# Designing a minibinder against Protein Hook homolog 3

A tryptophan sits in a helical patch of Protein Hook homolog 3, offering a broad ring to pack against and a ring NH that can donate a hydrogen bond. Leucines, a valine, threonines and glutamates share the site. What should a 63-residue minibinder place against such a surface?

Target sequence: MFNVESAERVELCESLLTWIQTFNVDASCQTVEDLTNGVVMAQVLQKIDPVYFDENWLNRIKTEVGDNWRLKISNLKKILKGILDYNHEILGQQINDFTLPDVNLIGEHSDAAELGRMLQLILGCAVNCEQKQGNLLEVSVCI

Starting binder sequence: NRLEKAIAKLLKFFAEEYRELKKAGLSEEEFEERLEELQNAFSAAMRKIMEAQAEEEAREEEQ

Predicted structure:
């Protein structure tokens, strides 16, 4: 039995990746590596709440990143800030600073466990947005 | 925490069901219909986890 907690974190990230894939966003999201530039996550957030995560917000995310880990981290920081502000301003919630994902590990090393923590925050946005709308049978975004 | 464990279990179940759905060899129309059903079931179950957490927190405040 090797590092069971590490395997659980990787499996969680893979499950969250599968959930992300069901949004049918434009950018590729077949692998953990595909998500590390932040483009898919930004597009998913816009599908979750297109009024808050509007075109101006989305346009701040650079789509031509390649293997440039500094640009990946820049995108991830903007996405994380957007998630935190959304929780505070729209959902009336405060996310615990001690549990924030390490975007440097995501951008530089494609760390699946830290990516999974970021994807869990996005899942929370989706679920809590649906509660705010009051119609839980409509699975899509808060529209 | 309790919420995170419940979310992880539900996500694992969702991912397994999605993978089986992809392997079923369905037509595009059948796949989309089944996927929508799966997404709806996932969201309903996730909402119940969140509601259970809120009820537990309310009881703890009474203590």

Every structure and binding effect here is computed, and none is measured.

The binder's first helix lies along the target helix bearing Glu11, Thr18, Trp19 and Thr22, while its second also reaches target Leu123 and Val127. Each change is made to the working design, the best so far, which at first is the starting binder.

## F14S

Binder Phe14, in the first helix, rests against target Trp19 and Thr22. True or false: F14S would cost the binder some of its predicted binding.

Result: True, binding is lost in the model, so Phe14 stays. Serine makes no lasting contact and the binder shifts, parting its Leu11 from target Leu123 and its Ala15 from target Ser15. The ring probably helps seat the whole helix.

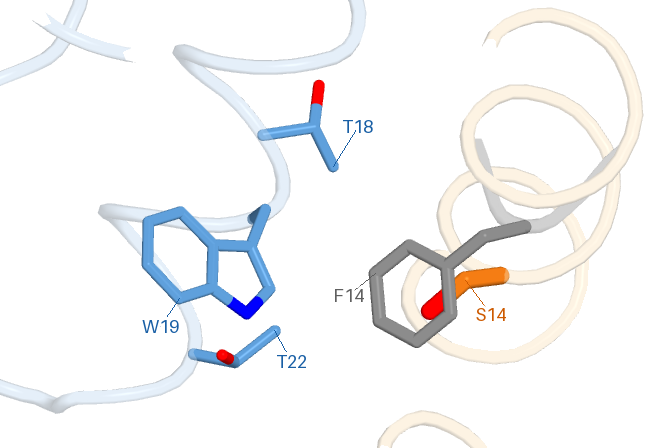
F14S beside target Thr18, Trp19 and Thr22, with the old side chain gray, the new one orange and target residues blue. Throughout, dashed lines are the polar contacts of just the one model drawn; the text follows the consensus of the predictions, so the two can differ.

## R47E

Binder Arg47, in the second helix, has no persistent contact with the target. Does the R47E variant outperform the working design at predicted binding?

Result: No, it underperforms, and arginine is kept. Glutamate finds no partner either, so the contacts do not explain the loss.

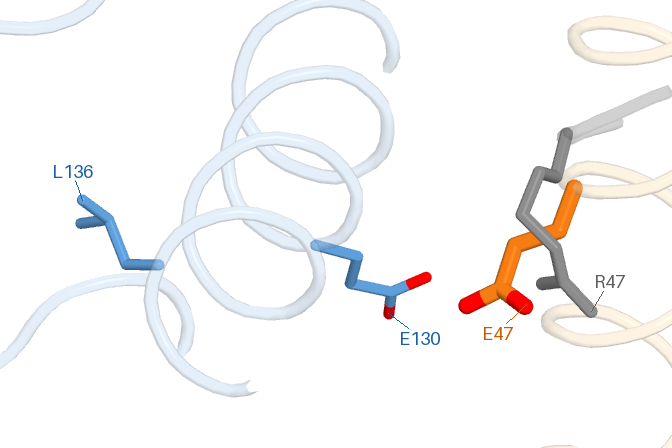
R47E with target Glu130 and Leu136.

## Y18K

Binder Tyr18, in the first helix, lies across target Thr18 and Thr22. Does Y18K make the modelled binder–target association less stable?

Result: Yes, far less stable, and the change is dropped. The binder can no longer be placed reliably. A flexible, charged lysine is probably a poor substitute for a flat ring covering two threonines.

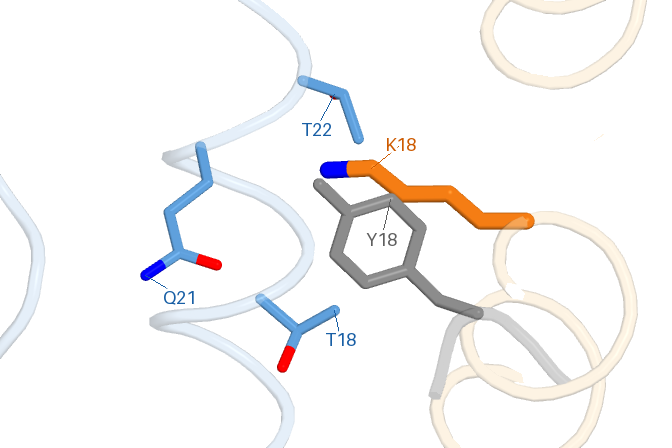
Y18K with target Thr18, Gln21 and Thr22.

## K12V

Binder Lys12, in the first helix, leans on target Glu11 and forms a salt bridge with it. True or false: K12V would weaken predicted binding.

Result: True, so lysine remains. The variant's position on the target is uncertain, but a short, uncharged valine cannot form the salt bridge, which may account for the loss.

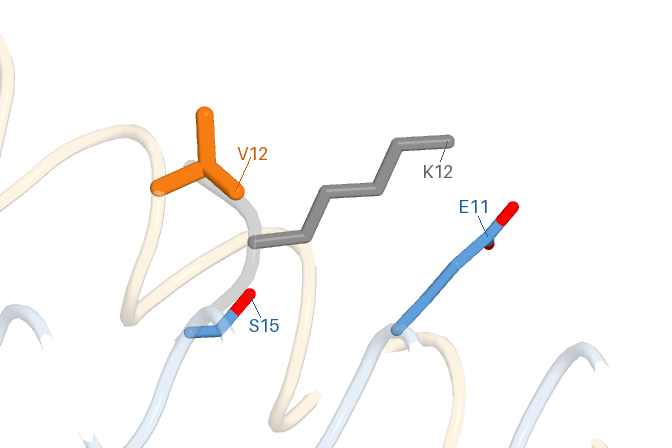
K12V with target Glu11 and Ser15.

## K12Y

The same binder lysine, paired with target Glu11, now becomes aromatic. Is the K12Y variant expected to bind better than the working design?

Result: No, it does worse and is set aside. Tyrosine only grazes target Glu8, Glu11, Leu12 and Ser15. With both a small and a large neutral replacement falling short, the positive charge seems to be what matters.

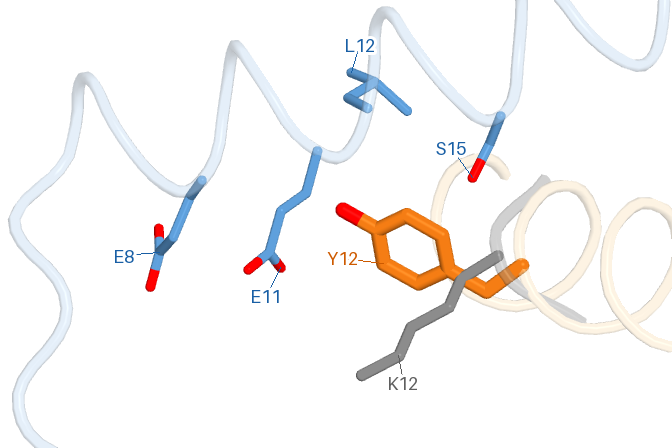
K12Y with target Glu8, Glu11, Leu12 and Ser15.

## F42I

Binder Phe42, in the second helix, nestles against target Trp19 and Leu123. Does F42I make the computed association less stable?

Result: Yes, stability falls, and Phe42 stays. No dependable binding arrangement emerges. Isoleucine is also hydrophobic, but its shorter, branched shape probably cannot span both target residues as the ring does.

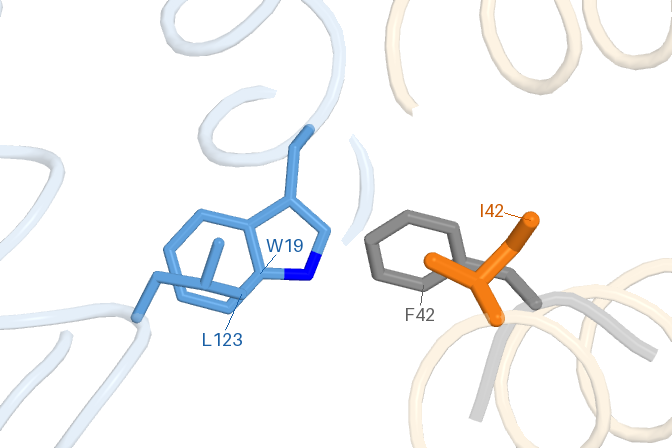
F42I with target Trp19 and Leu123.

## Y18I

Binder Tyr18, over target Thr18 and Thr22, gives way to a branched hydrocarbon. True or false: Y18I would cost some predicted binding.

Result: True, and tyrosine is retained. The model cannot settle where this variant sits. Hydrophobicity alone appears insufficient here, perhaps because isoleucine lacks the ring's reach and flat face.

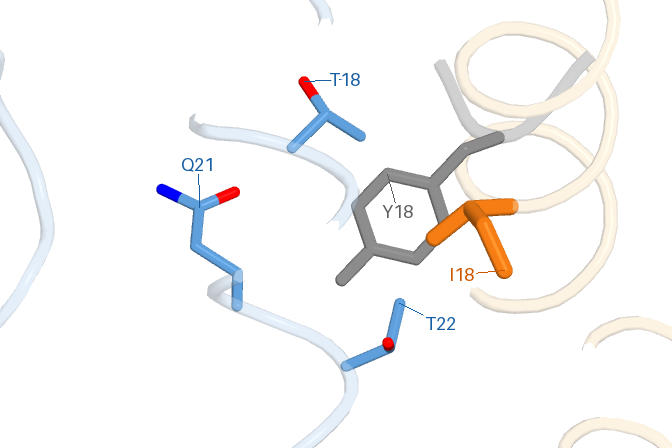
Y18I with target Thr18, Gln21 and Thr22.

## M46F

Binder Met46, in the second helix, presses against target Val127. Does the M46F variant outperform the working design at modelled binding?

Result: No, it underperforms, so methionine stays. The variant's placement is too doubtful to assign contacts. Methionine can bend around a neighbouring valine, whereas a rigid ring may crowd it.

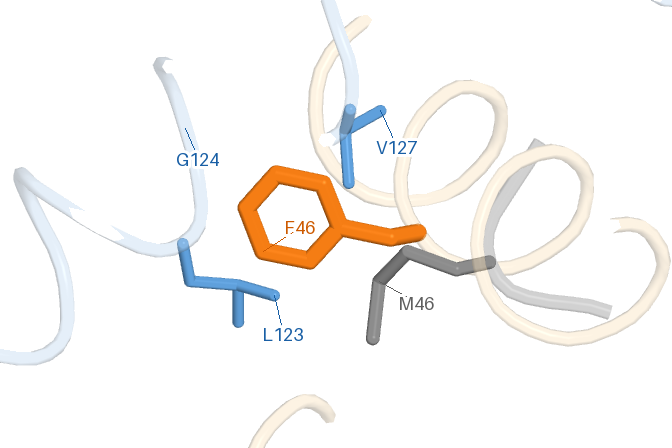
M46F with target Leu123, Gly124 and Val127.

## L35Y

Binder Leu35, in the second helix, just brushes target Thr22. Does L35Y make the predicted association less stable?

Result: No, stability is about the same, and the change is not adopted. Tyrosine lightly touches target Thr22 and Ile143, and the binder shifts. Its Lys5 and Ile7 now meet target Glu8 and Leu12, while its Glu36 nears the like charge of target Glu138. Binder Lys12, Ala15 and Tyr18 lose their packing against target Glu11, Ser15 and Thr18, respectively. The gains and losses may cancel.

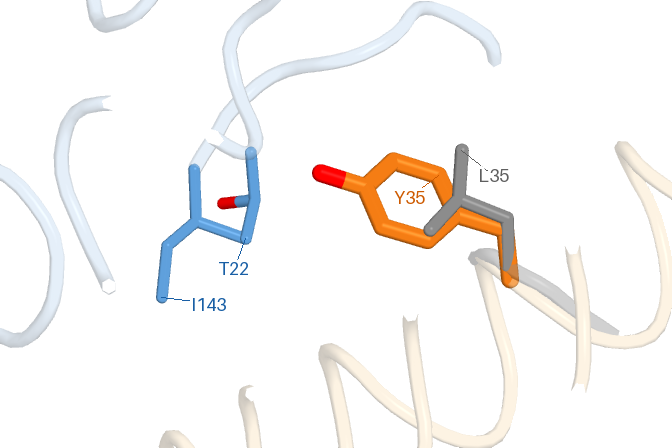
L35Y with target Thr22 and Ile143, the old binder superimposed on the new pose.

## R19V

Binder Arg19, in the first helix, makes only glancing contact with target Glu14 and Thr18. True or false: R19V would cost the binder some binding.

Result: False; predicted binding is retained, though without a gain arginine stays. Valine holds no steady contact, which suggests that arginine's light touches contribute little in this design.

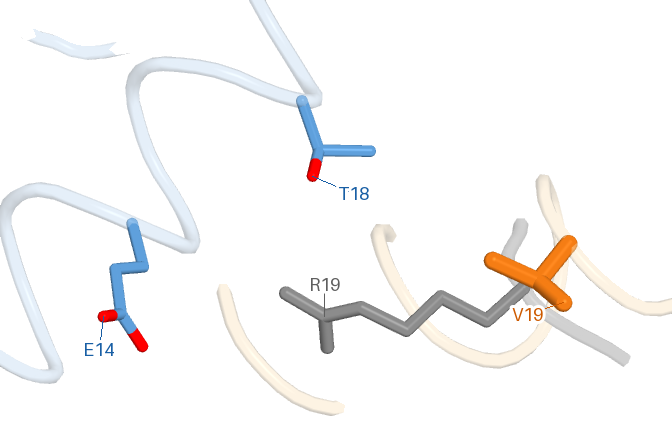
R19V with target Glu14 and Thr18.

## M50D

Binder Met50, a turn along the second helix from Met46, also lies against target Val127. Is the M50D variant predicted to outperform the working design?

Result: No, it underperforms and is discarded. Its position on the target is unresolved. Aspartate is short and prefers water, so it probably makes a poor partner for a nonpolar valine.

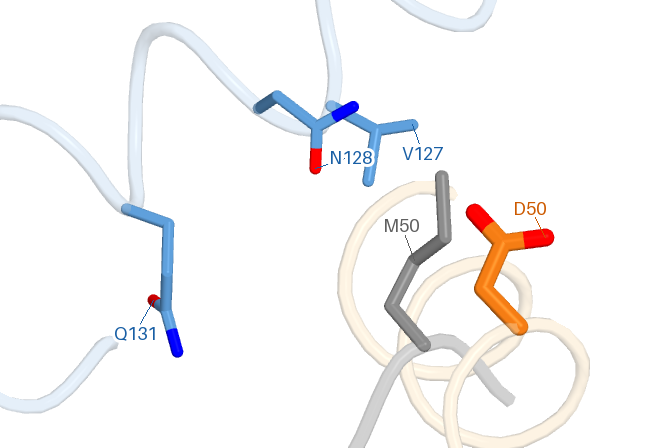
M50D with target Val127, Asn128 and Gln131.

## Y18M

Binder Tyr18, covering target Thr18 and Thr22, is exchanged for a flexible, nonpolar chain. Does Y18M destabilize the modelled association?

Result: Yes, greatly, and Tyr18 stays. The variant has no trustworthy placement. Lysine, isoleucine and methionine all lose here, pointing to a need for tyrosine's ring. The two flexible chains fare worst, so rigidity may count too.

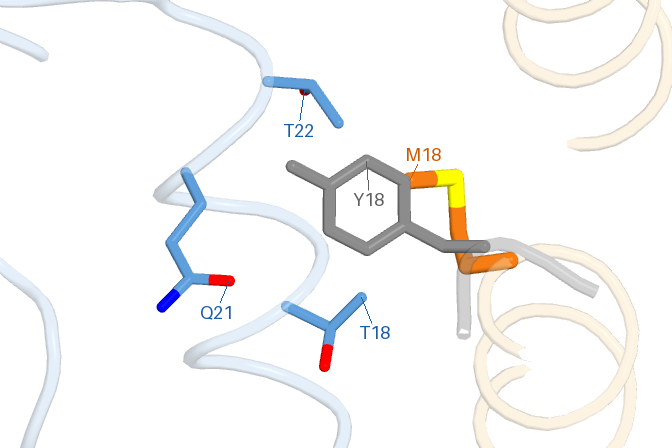
Y18M with target Thr18, Gln21 and Thr22.

## E4L

Binder Glu4, early in the first helix, makes no lasting target contact. True or false: E4L would reduce predicted binding.

Result: True, so glutamate is kept. The model becomes unsure how the two proteins meet. Since the old side chain has no steady contact to lose, the contacts leave this outcome unexplained.

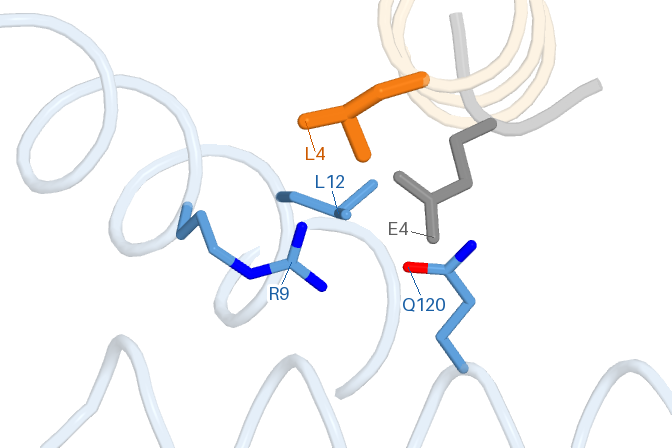
E4L with target Arg9, Leu12 and Gln120.

## S43H

Binder Ser43, next to Phe42 in the second helix, scarcely reaches target Glu130. Does the S43H variant outperform the working design at predicted binding?

Result: Yes, it outperforms and becomes the working design. Histidine hydrogen-bonds to target Trp19 and Glu130 and packs against the latter. The binder shifts, bringing its Arg47 onto target Val127 and its Met50 onto target Leu123 and Gly124. The polar ring probably bridges a gap too wide for serine, and the added packing may help.

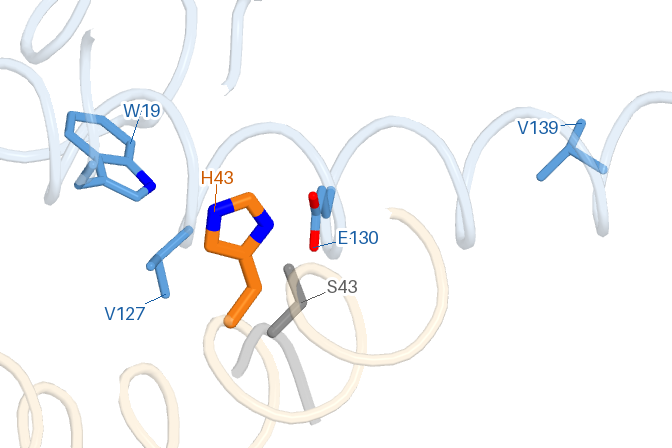
S43H with target Trp19, Val127, Glu130 and Val139.

## L35T

In the working design, which now carries His43, binder Leu35 sits against target Thr22. Does L35T make the computed association less stable?

Result: No, stability is about the same, and leucine is kept. Threonine preserves the contact as the pose adjusts. Binder Leu11, Gln39 and His43 gain packing against target Ser15, Phe23 and Trp19, respectively, while binder Met50 leaves target Leu123 and Gly124. This looks like an even trade.

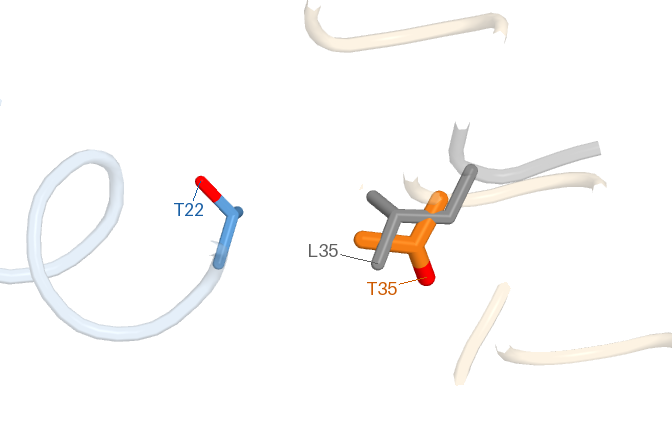
L35T with target Thr22.

## F42W

Binder Phe42, against target Trp19 and Leu123, is replaced by a larger aromatic residue. True or false: F42W would cost some predicted binding.

Result: True, and the loss is large, so phenylalanine remains. The model finds no convincing fit, perhaps because the double ring is too bulky. Together with F42I, this suggests a space closely matched to phenylalanine.

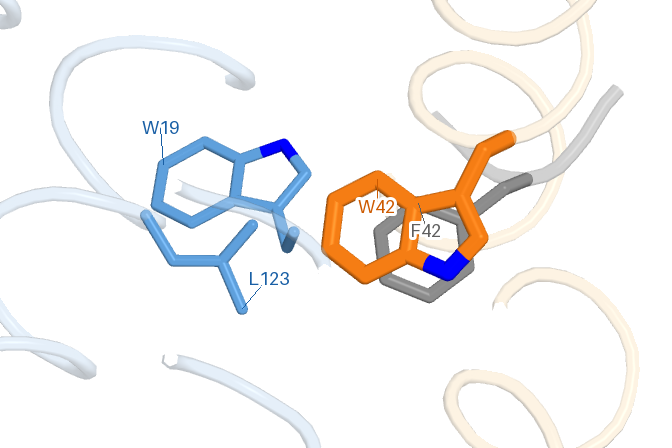
F42W with target Trp19 and Leu123.

## L35H

Binder Leu35, in contact with target Thr22, becomes a polar ring. Is the L35H variant expected to bind better than the working design?

Result: No, it does far worse and is dropped. Histidine still meets target Thr22, though binder Leu11 loses touch with target Leu12. That hardly explains so large a fall. Neither polarity nor ring size is an obvious cause, since threonine is tolerated here, as is tyrosine in the starting binder.

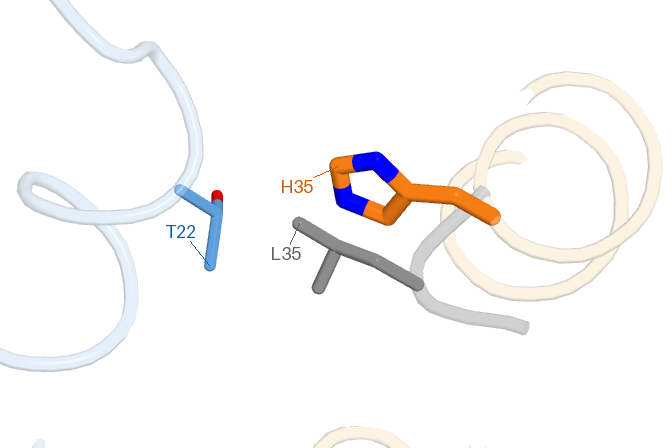
L35H with target Thr22.

## H43Y

Binder His43 hydrogen-bonds to target Trp19 and Glu130 and rests against that glutamate. Does H43Y make the predicted association less stable?

Result: No, it becomes far more stable, and the change is carried forward. Tyrosine keeps a hydrogen bond to target Trp19 and packs against both Trp19 and Val127. The target Glu130 contacts disappear, and target Thr22 loses its packing with binder Leu35 and its hydrogen bond with binder Gln39. Covering nonpolar surface while still bonding to the tryptophan apparently outweighs those losses.

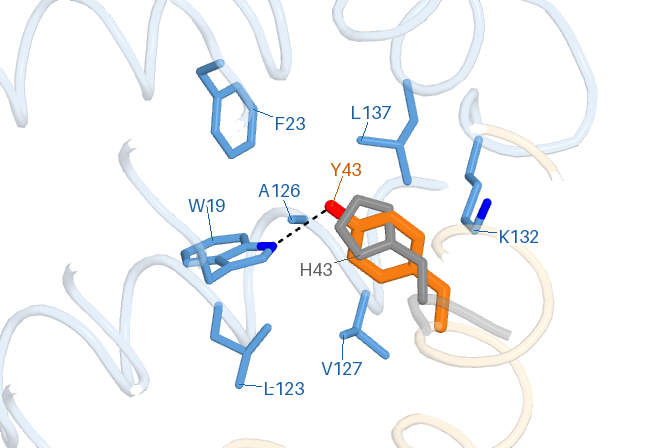
H43Y with target Trp19, Phe23, Leu123, Ala126, Val127, Lys132 and Leu137.

## The final design

The best design overall is the H43Y variant: NRLEKAIAKLLKFFAEEYRELKKAGLSEEEFEERLEELQNAFYAAMRKIMEAQAEEEAREEEQ

It differs from the start only by S43Y, reached by way of histidine. Its predicted binding is far better, and its interface is modelled with confidence.

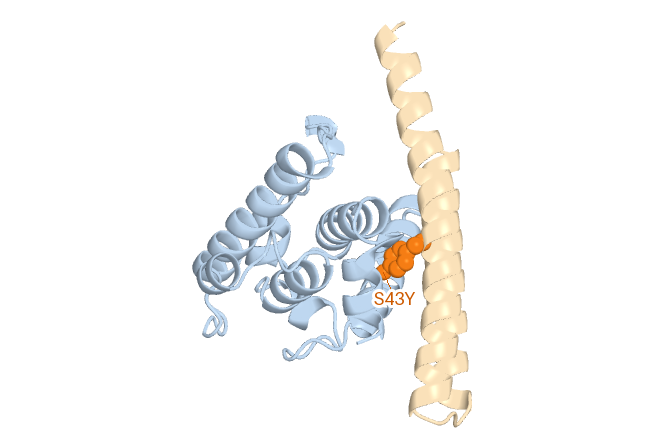
The final complex, with the target pale blue, the binder pale orange and the side chain changed by S43Y as orange spheres.

## What does this target want from a binder?

The predictions favor aromatic rings around target Trp19: phenylalanine at binder positions 14 and 42, and at 43 a tyrosine that both packs and hydrogen-bonds. They also favor binder Tyr18 across target Thr18 and Thr22, and a positive Lys12 opposite target Glu11. Flexible, nonpolar Met46 and Met50 on the binder cover target Leu123 and Val127, with binder Arg47 joining them at the valine. Binder Leu11 and Ala15 add packing, although no change tests them.

On the binder, the predictions argue against serine at 14, isoleucine or tryptophan at 42, ringless replacements at 18, removing the charge at 12, phenylalanine at 46, and acidic residues at 47 or 50. Positions 19 and 35 allow some variation without a computed gain. Even at the margins, however, histidine at 35 and leucine at 4 weaken predicted binding and are best avoided.